The target is a polymerase beta nucleotidyltransferase domain-containing protein from Gammaproteobacteria.

Target sequence: MTLTGLACYDFVSQLAALPFVEAIWLFGSRARGDHRERSDIDLAIECPSASEAQWQQVLAIVDEADTLLPIDCVRLDEESPQSPLYQAILRDRVPLYRRMTP

Starting nanobody, numbered sequentially along the chain: QLQLQESGPGLVKPSETLSLTCTVSGGSISVLEYYWGWIRQPPGKGLEWIGHINVFGFPEYNPSLENRVTISVDTSKNQFSLKLSSVTAADTAVYYCARGRYIAGRGLEFDYRGQGTLVTVSS

Co-folded model of the target and the binder:
Amino acid sequence: MTLTGLACYDFVSQLAALPFVEAIWLFGSRARGDHRERSDIDLAIECPSASEAQWQQVLAIVDEADTLLPIDCVRLDEESPQSPLYQAILRDRVPLYRRMTP
Amino acid sequence: QLQLQESGPGLVKPSETLSLTCTVSGGSISVLEYYWGWIRQPPGKGLEWIGHINVFGFPEYNPSLENRVTISVDTSKNQFSLKLSSVTAADTAVYYCARGRYIAGRGLEFDYRGQGTLVTVSS
């Protein structure tokens, strides 16, 4: 399996199945295209209605992901819009999942 | 070096399903930042985006076609596919498979494309 083989099953589909997850974004070097093969997977999750317990479900899925790559997971709806991290995410992000409303 | 090759029947009868496969060689389809798409060009007309899919299987389709189109990915075969149902003569076109990525400020852009395969819809 390639270093990107986690795409087959994986934690992204499990996160997308959570009804409170509105969007999953890739950011960082992989989204910019300047990454190395073993670079972290940097995710930003939009889940504005999630409780703390529901956020822990997100983290549990990420911790149990079937990959050897480190996954950094940021709750985007709780990042300050003024933070450098938030601004970097908005600049670099690409969509992995967005919930479609009927 | 990465190569994309379309395969499938070149002739399809009206009302049937057009089915194409793109085989990716020289690189893996299972790359987090890439998107795998289908584009077509009817005779004498411009290119029309059909849709694309990421490696996780989440597709996006051209709204004018979305009721008839399915794009799928098979990472074990390093392939992705197009099915377009209920075809008519208007679906006659050269079909290309393509790799894309998002470019900041511009959206999704296809940076690699196959040679194309002509599909004719005729009785």

All structures and outcomes described here come from computational prediction, and none has been measured experimentally.

## Mutant 1: F56Y/E60R/R101L

F56Y/E60R/R101L ranks worse than the starting design. Originally, binder Phe56 rests on target Val12, Glu60 forms a salt bridge with target Arg98, and Arg101 grazes the target from Arg30 to Gly33. The mutant cannot be placed reliably. Repulsion between the new Arg60 and target Arg98 is plausible, but the three effects cannot be separated.

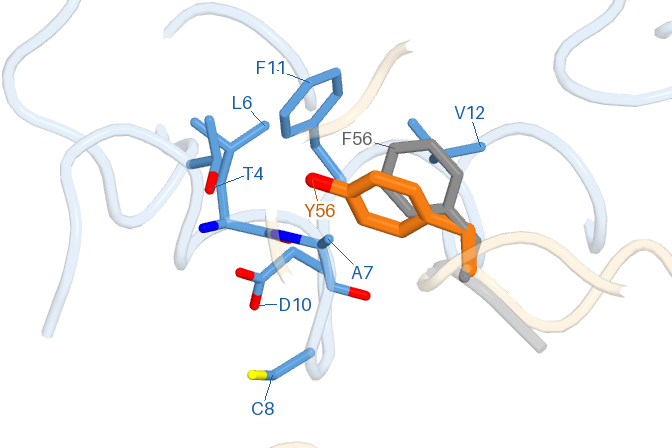
F56Y laid onto the earlier pose near target Leu6, Phe11 and Val12, with the old side chain gray, the new one orange and target residues blue. The close-ups each come from a single predicted structure, whose polar contacts are dashed; some don't hold up in repeat predictions, and the text doesn't count them.

## Mutant 2: S30L

S30L, in CDR1, is predicted to be harmless. Binder Ser30 only brushes target Thr4, and leucine finds no lasting partner, so its added nonpolar surface apparently goes unused. The edit is not kept.

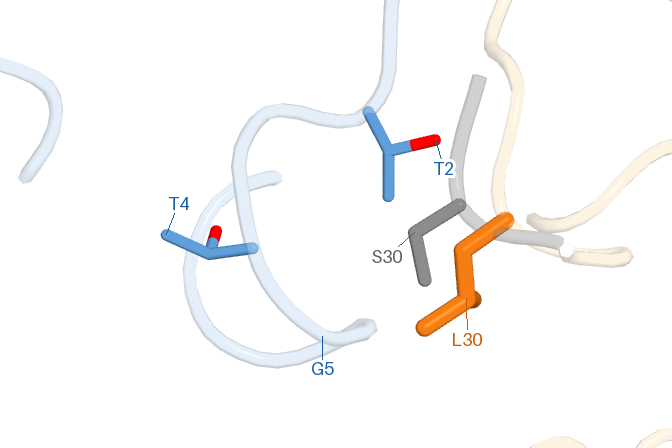
S30L beside target Thr2, Thr4 and Gly5.

## Mutant 3: E33F

E33F is predicted to weaken binding. Glu33 in CDR1 hydrogen-bonds to target His35, which a phenyl ring cannot do. Losing this polar partner may explain why the mutant has no well-defined position on the target.

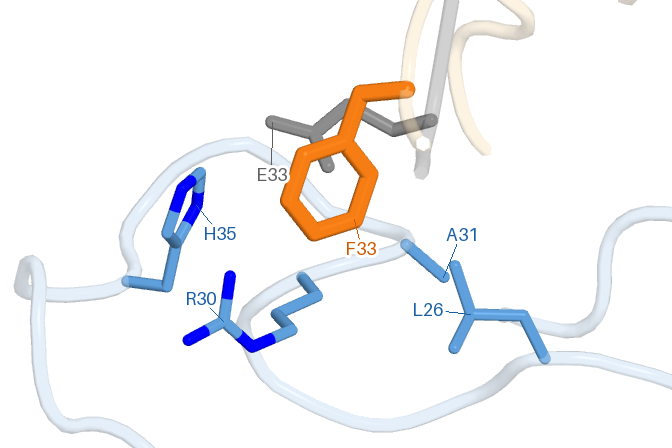
E33F near target Leu26, Arg30 and His35.

## Mutant 4: V31I

V31I ranks about level with the starting design and is set aside. Neither valine nor isoleucine at this CDR1 position touches the target consistently, so the extra carbon seems to have little to act on.

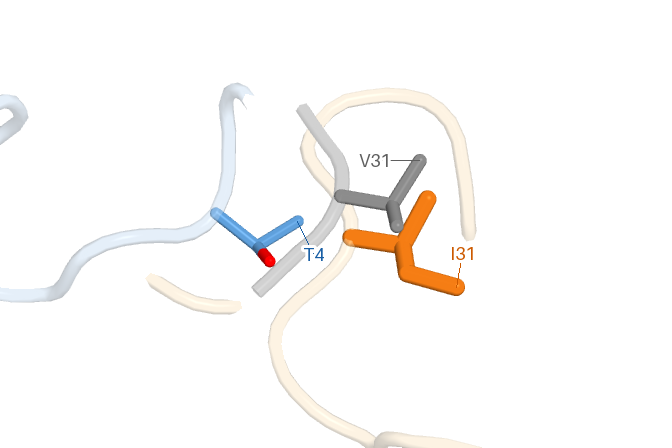
V31I with target Thr4.

## Mutant 5: S28R/E33Q/Y102N

S28R/E33Q/Y102N underperforms in silico. Binder Ser28 has no stable contact to lose, but the other edits neutralize the partner of target His35 and remove the CDR3 ring lying against target Val94 and Pro95. Either change could matter, and the modelled complex is too uncertain to distinguish them.

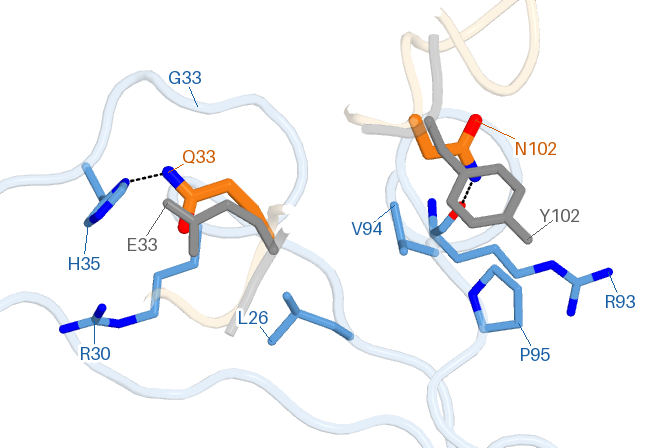
E33Q and Y102N near target His35, Val94 and Pro95.

## Mutant 6: F58V

The F58V mutant is predicted to bind more weakly. Phe58 in CDR2 sits against helical Ala16 and strand residue Tyr97 of the target. Valine is probably too short to bridge the two, although no dependable pose is available to confirm this.

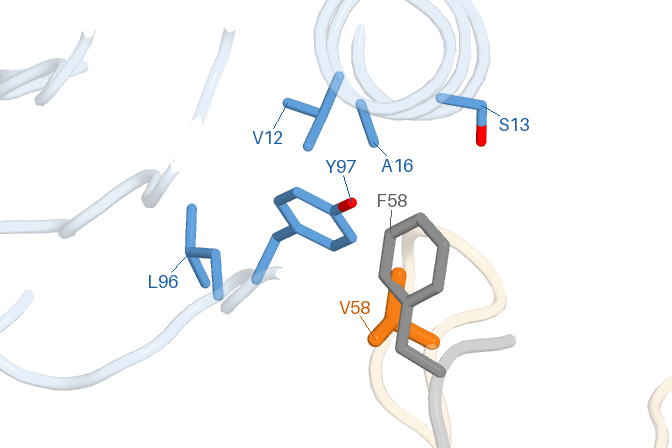
F58V among target Val12, Ala16 and Tyr97.

## Mutant 7: N54M

N54M is predicted to be harmful. Asn54 in CDR2 hydrogen-bonds to the backbone of target Leu96, whereas the methionine mutant has no clear binding mode. A short amide likely suits this exposed strand backbone better than a longer, nonpolar chain.

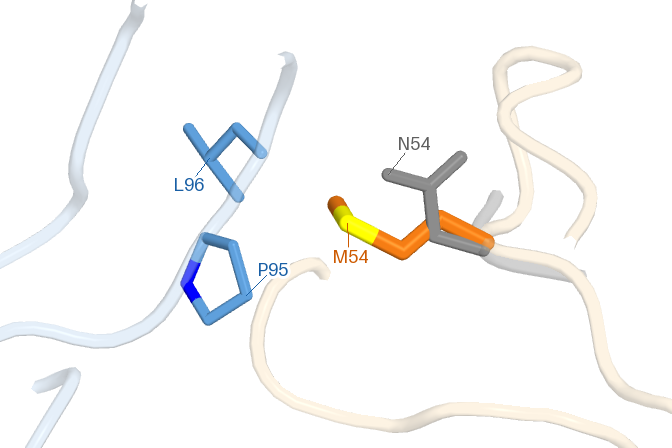
N54M overlaid on the earlier pose beside target Pro95 and Leu96.

## Mutant 8: S30D/V31D/E33F

S30D/V31D/E33F ranks worse, leaving the start as the best design so far. Binder Ser30 and Val31 offer little contact beforehand, and the mutant's placement is unresolved. E33F, which removes the hydrogen bond to target His35, is already unfavorable alone, so the result says little about the two aspartates.

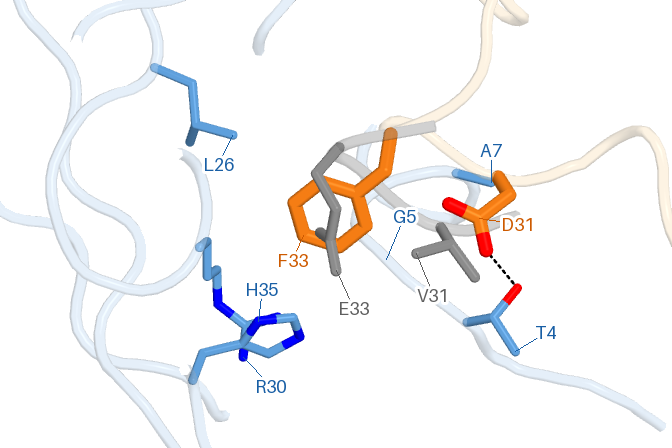
E33F and V31D near target Thr4, Arg30 and His35.

## Mutant 9: F56I

F56I outperforms the starting design in silico and becomes the best design so far. Isoleucine preserves this CDR2 position's contact with target Val12 and adds target Leu96, while binder Phe58 gains packing against target Leu96 and Arg98. The smaller, still hydrophobic side chain may let the loop settle nearer the target strand.

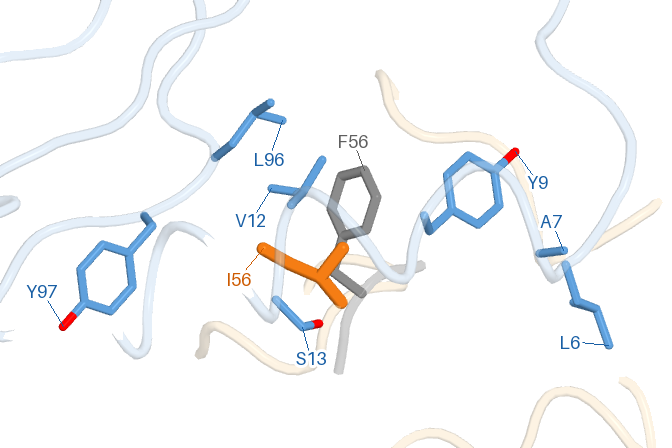
F56I among target Tyr9, Val12 and Leu96.

## Mutant 10: F58W

Added to F56I, F58W is predicted to strengthen binding and is carried forward. Like phenylalanine, binder Trp58 lies along target Leu96, Tyr97 and Arg98, but it also reaches Pro95 and hydrogen-bonds to the Arg98 backbone. The indole's broader face and NH donor offer a reasonable explanation for the gain.

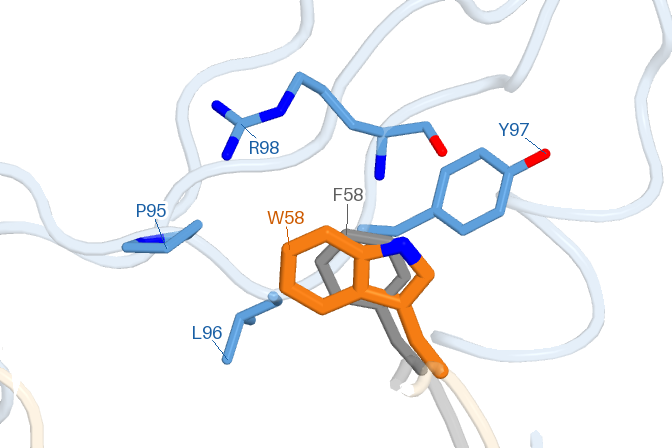
F58W alongside target Pro95, Leu96, Tyr97 and Arg98.

## Mutant 11: S30G/V31L/Y102F

S30G/V31L/Y102F ranks worse than F56I/F58W, the best design so far. Binder residue 30 still skims target Tyr9, residue 31 remains without a regular partner, and Phe102 keeps tyrosine's packing on target Val94 and Pro95. These contacts do not explain the decline.

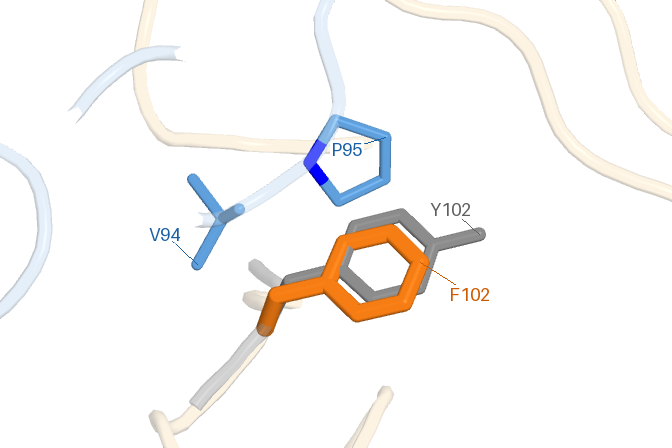
Y102F against target Val94 and Pro95.

## Mutant 12: Y35W

Y35W is predicted to be harmless but brings no gain, and F56I/F58W stays in place. Tyr35 in CDR1 hydrogen-bonds to the backbone of target Pro95, while tryptophan only lightly meets target Pro95 and Leu96. Binder Trp58 also loses its Pro95 contact, suggesting that both interactions are dispensable here.

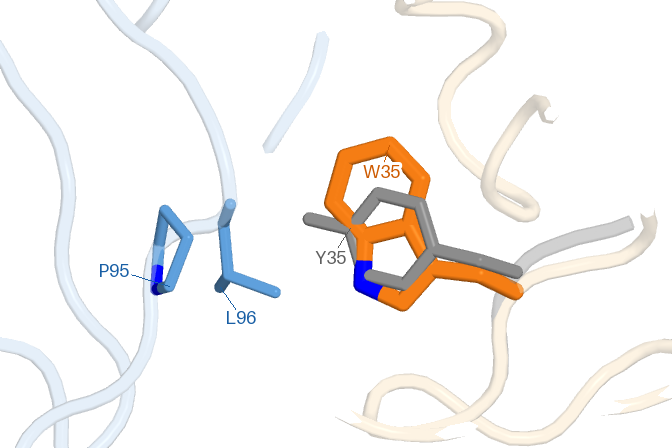
Y35W beside target Pro95 and Leu96.

## Mutant 13: V55L

With V55L, the nanobody is predicted to bind far more weakly. Val55 in CDR2 makes only glancing contact with target Tyr9, and the mutant yields no trustworthy complex. So small a contact does not explain so large a loss; leucine may fit poorly among its present neighbors.

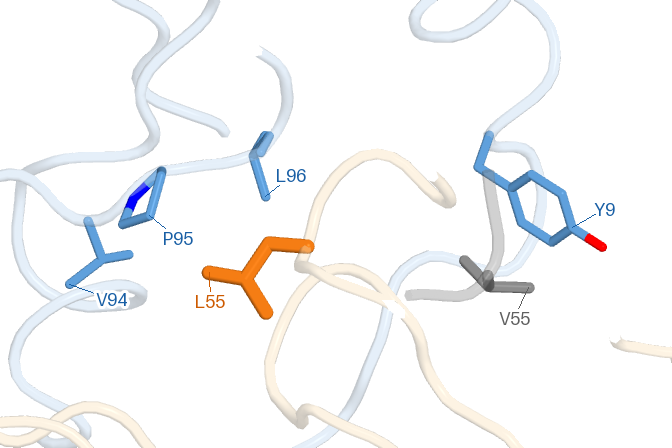
V55L superimposed on the earlier pose near target Tyr9, Val94 and Leu96.

## Mutant 14: I56F

I56F, which restores the starting residue, ranks worse than the best design so far. Binder Phe56 adds target Tyr9 to its Val12 contact, and binder Trp58 trades target Pro95 and Arg98 for Val12 and Ser13. Binder Glu33 gains packing on target His35, but Arg101 loses a hydrogen bond to the backbone of target Ala31. The losses appear to outweigh the gains.

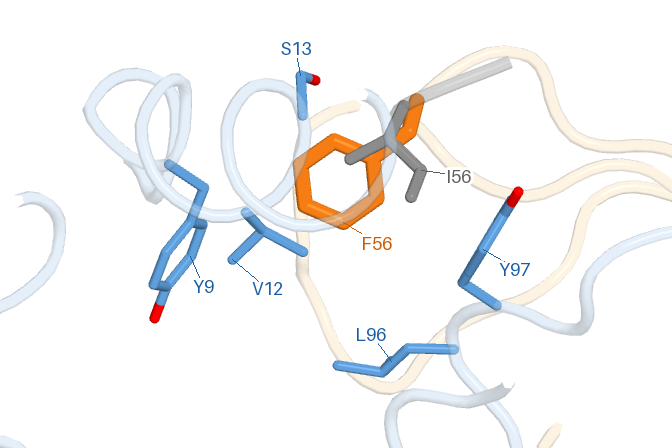
I56F among target Tyr9, Val12 and Ser13.

## Mutant 15: E33F

On the F56I/F58W background, E33F is predicted to be very harmful. Binder Glu33 is here only loosely in touch with target Leu26, Arg30 and His35, yet replacing it leaves the pose undetermined. An acidic group may complement the nearby arginine and histidine even without a persistent hydrogen bond.

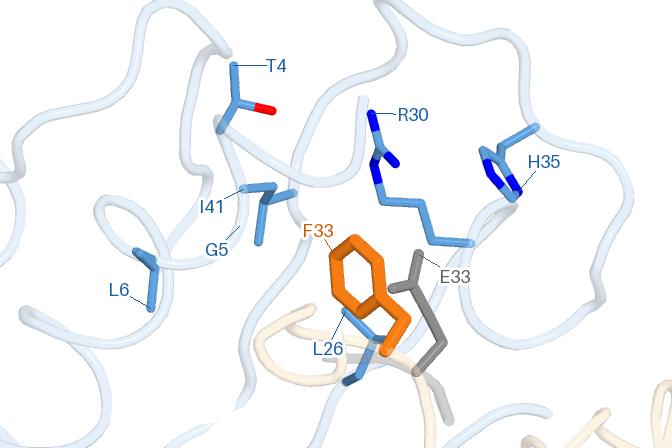
E33F near target Leu26, Arg30, His35 and Ile41.

## Mutant 16: Y35W/V55L/I56F

The Y35W/V55L/I56F mutant is predicted to bind more tightly and, with Trp58 retained, becomes the best design so far. Binder residue 35 gives up its hydrogen bond to target Pro95 and packs against Leu96. Binder Leu55 meets target Leu6, and Phe56 covers target Leu6, Tyr9 and Val12, where isoleucine reaches only Val12. Elsewhere, binder Ser30 gains target Leu6, Trp58 exchanges target Pro95 and Arg98 for Val12 and Ser13, and Glu60 loses its salt bridge to target Arg98.

Taken singly on the same background, these edits are neutral, strongly unfavorable and unfavorable, respectively, so the benefit belongs to the combination. Together they may build a continuous hydrophobic patch around target Leu6 that none can form alone.

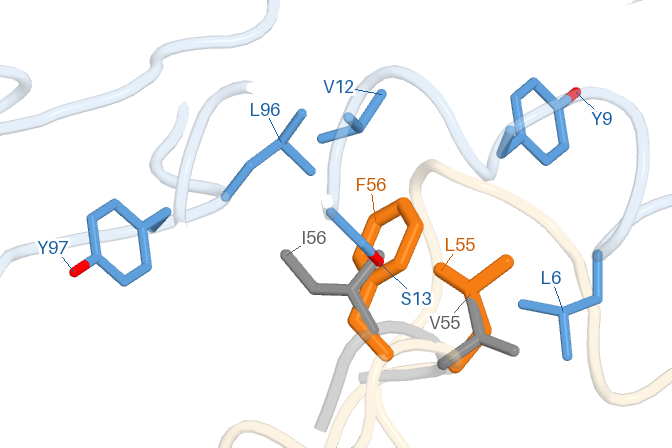
I56F and V55L with target Leu6, Tyr9 and Val12.

## Mutant 17: F56S

F56S ranks far worse than mutant 16. It strips away the binder ring that covers target Leu6, Tyr9 and Val12, and no convincing arrangement of the two proteins emerges. Serine is presumably too small and polar for this hydrophobic helical surface.

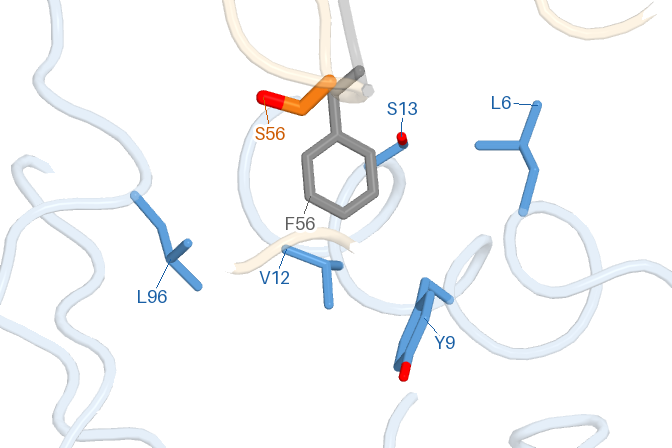
F56S laid onto the earlier pose near target Leu6, Tyr9 and Val12.

## Mutant 18: Y102M

Y102M is predicted to weaken binding greatly. Methionine in CDR3 still contacts target Val94 and Pro95, but binder Trp35 loses its packing on target Leu96. A flexible chain may brace the interface less well than a flat ring, even when it touches the same residues.

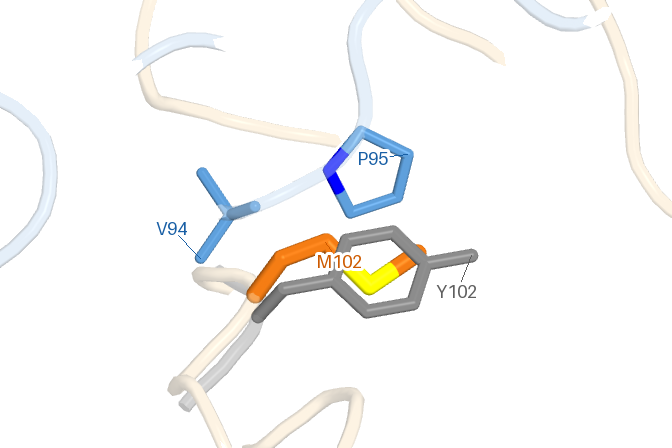
Y102M against target Val94 and Pro95.

## Mutant 19: Y102V

Y102V underperforms mutant 16 in silico by a wide margin. Binder Tyr102 lies across target Val94 and Pro95, whereas the valine mutant cannot be positioned with confidence. Valine is hydrophobic but probably lacks the reach and breadth this site needs.

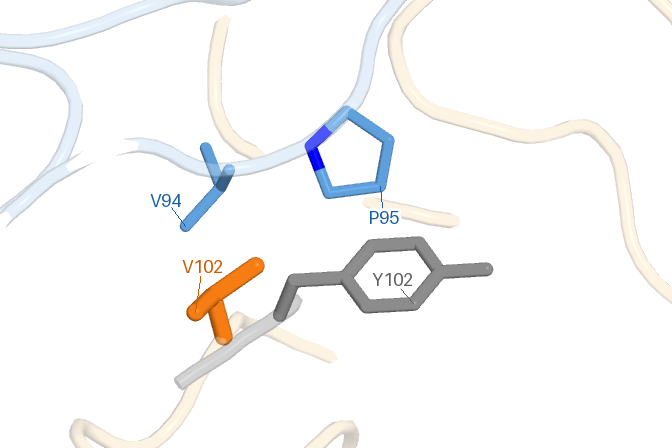
Y102V overlaid on the earlier pose beside target Val94 and Pro95.

## The best design and what the predictions favor

Mutant 16 is the best design overall. It differs from the start by Y35W/V55L/F58W and ranks far better, although its interface is predicted with only moderate confidence.

Final sequence: QLQLQESGPGLVKPSETLSLTCTVSGGSISVLEYWWGWIRQPPGKGLEWIGHINLFGWPEYNPSLENRVTISVDTSKNQFSLKLSSVTAADTAVYYCARGRYIAGRGLEFDYRGQGTLVTVSS

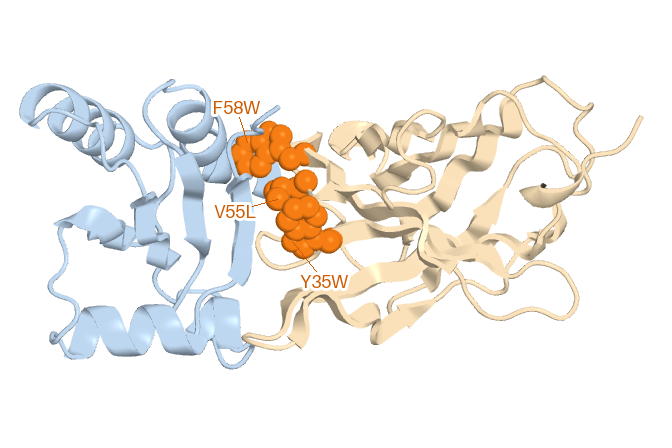
The final complex, with the target pale blue, the binder pale orange and the side chains changed by Y35W/V55L/F58W as orange spheres.

The predictions favor a binder that covers the target's helical surface from Leu6 to Ala16 and its strand from Val94 to Tyr97 with large hydrophobic side chains. At binder position 58, tryptophan spans both and ranks above phenylalanine, which ranks above valine. Position 56 favors hydrophobic bulk matched to its neighbors: isoleucine alongside Tyr35 and Val55, or phenylalanine in the higher-ranking combination with Trp35 and Leu55. Binder Leu32 adds packing on target Tyr9, Leu26 and Leu96, though no mutant tests it, and Tyr102 is the preferred cover for target Val94 and Pro95.

Around this core, the models favor polar partners: binder Glu33 for target His35, Asn54 for the backbone of target Leu96 and, with less direct support, Arg101 for the backbone of target Arg30 and Ala31. Larger aliphatic residues at binder positions 30 and 31 bring no predicted gain. The changes to avoid are phenylalanine at 33, methionine at 54, small side chains at 56 or 58, nonaromatic residues at 102, and leucine at 55 without its accompanying edits.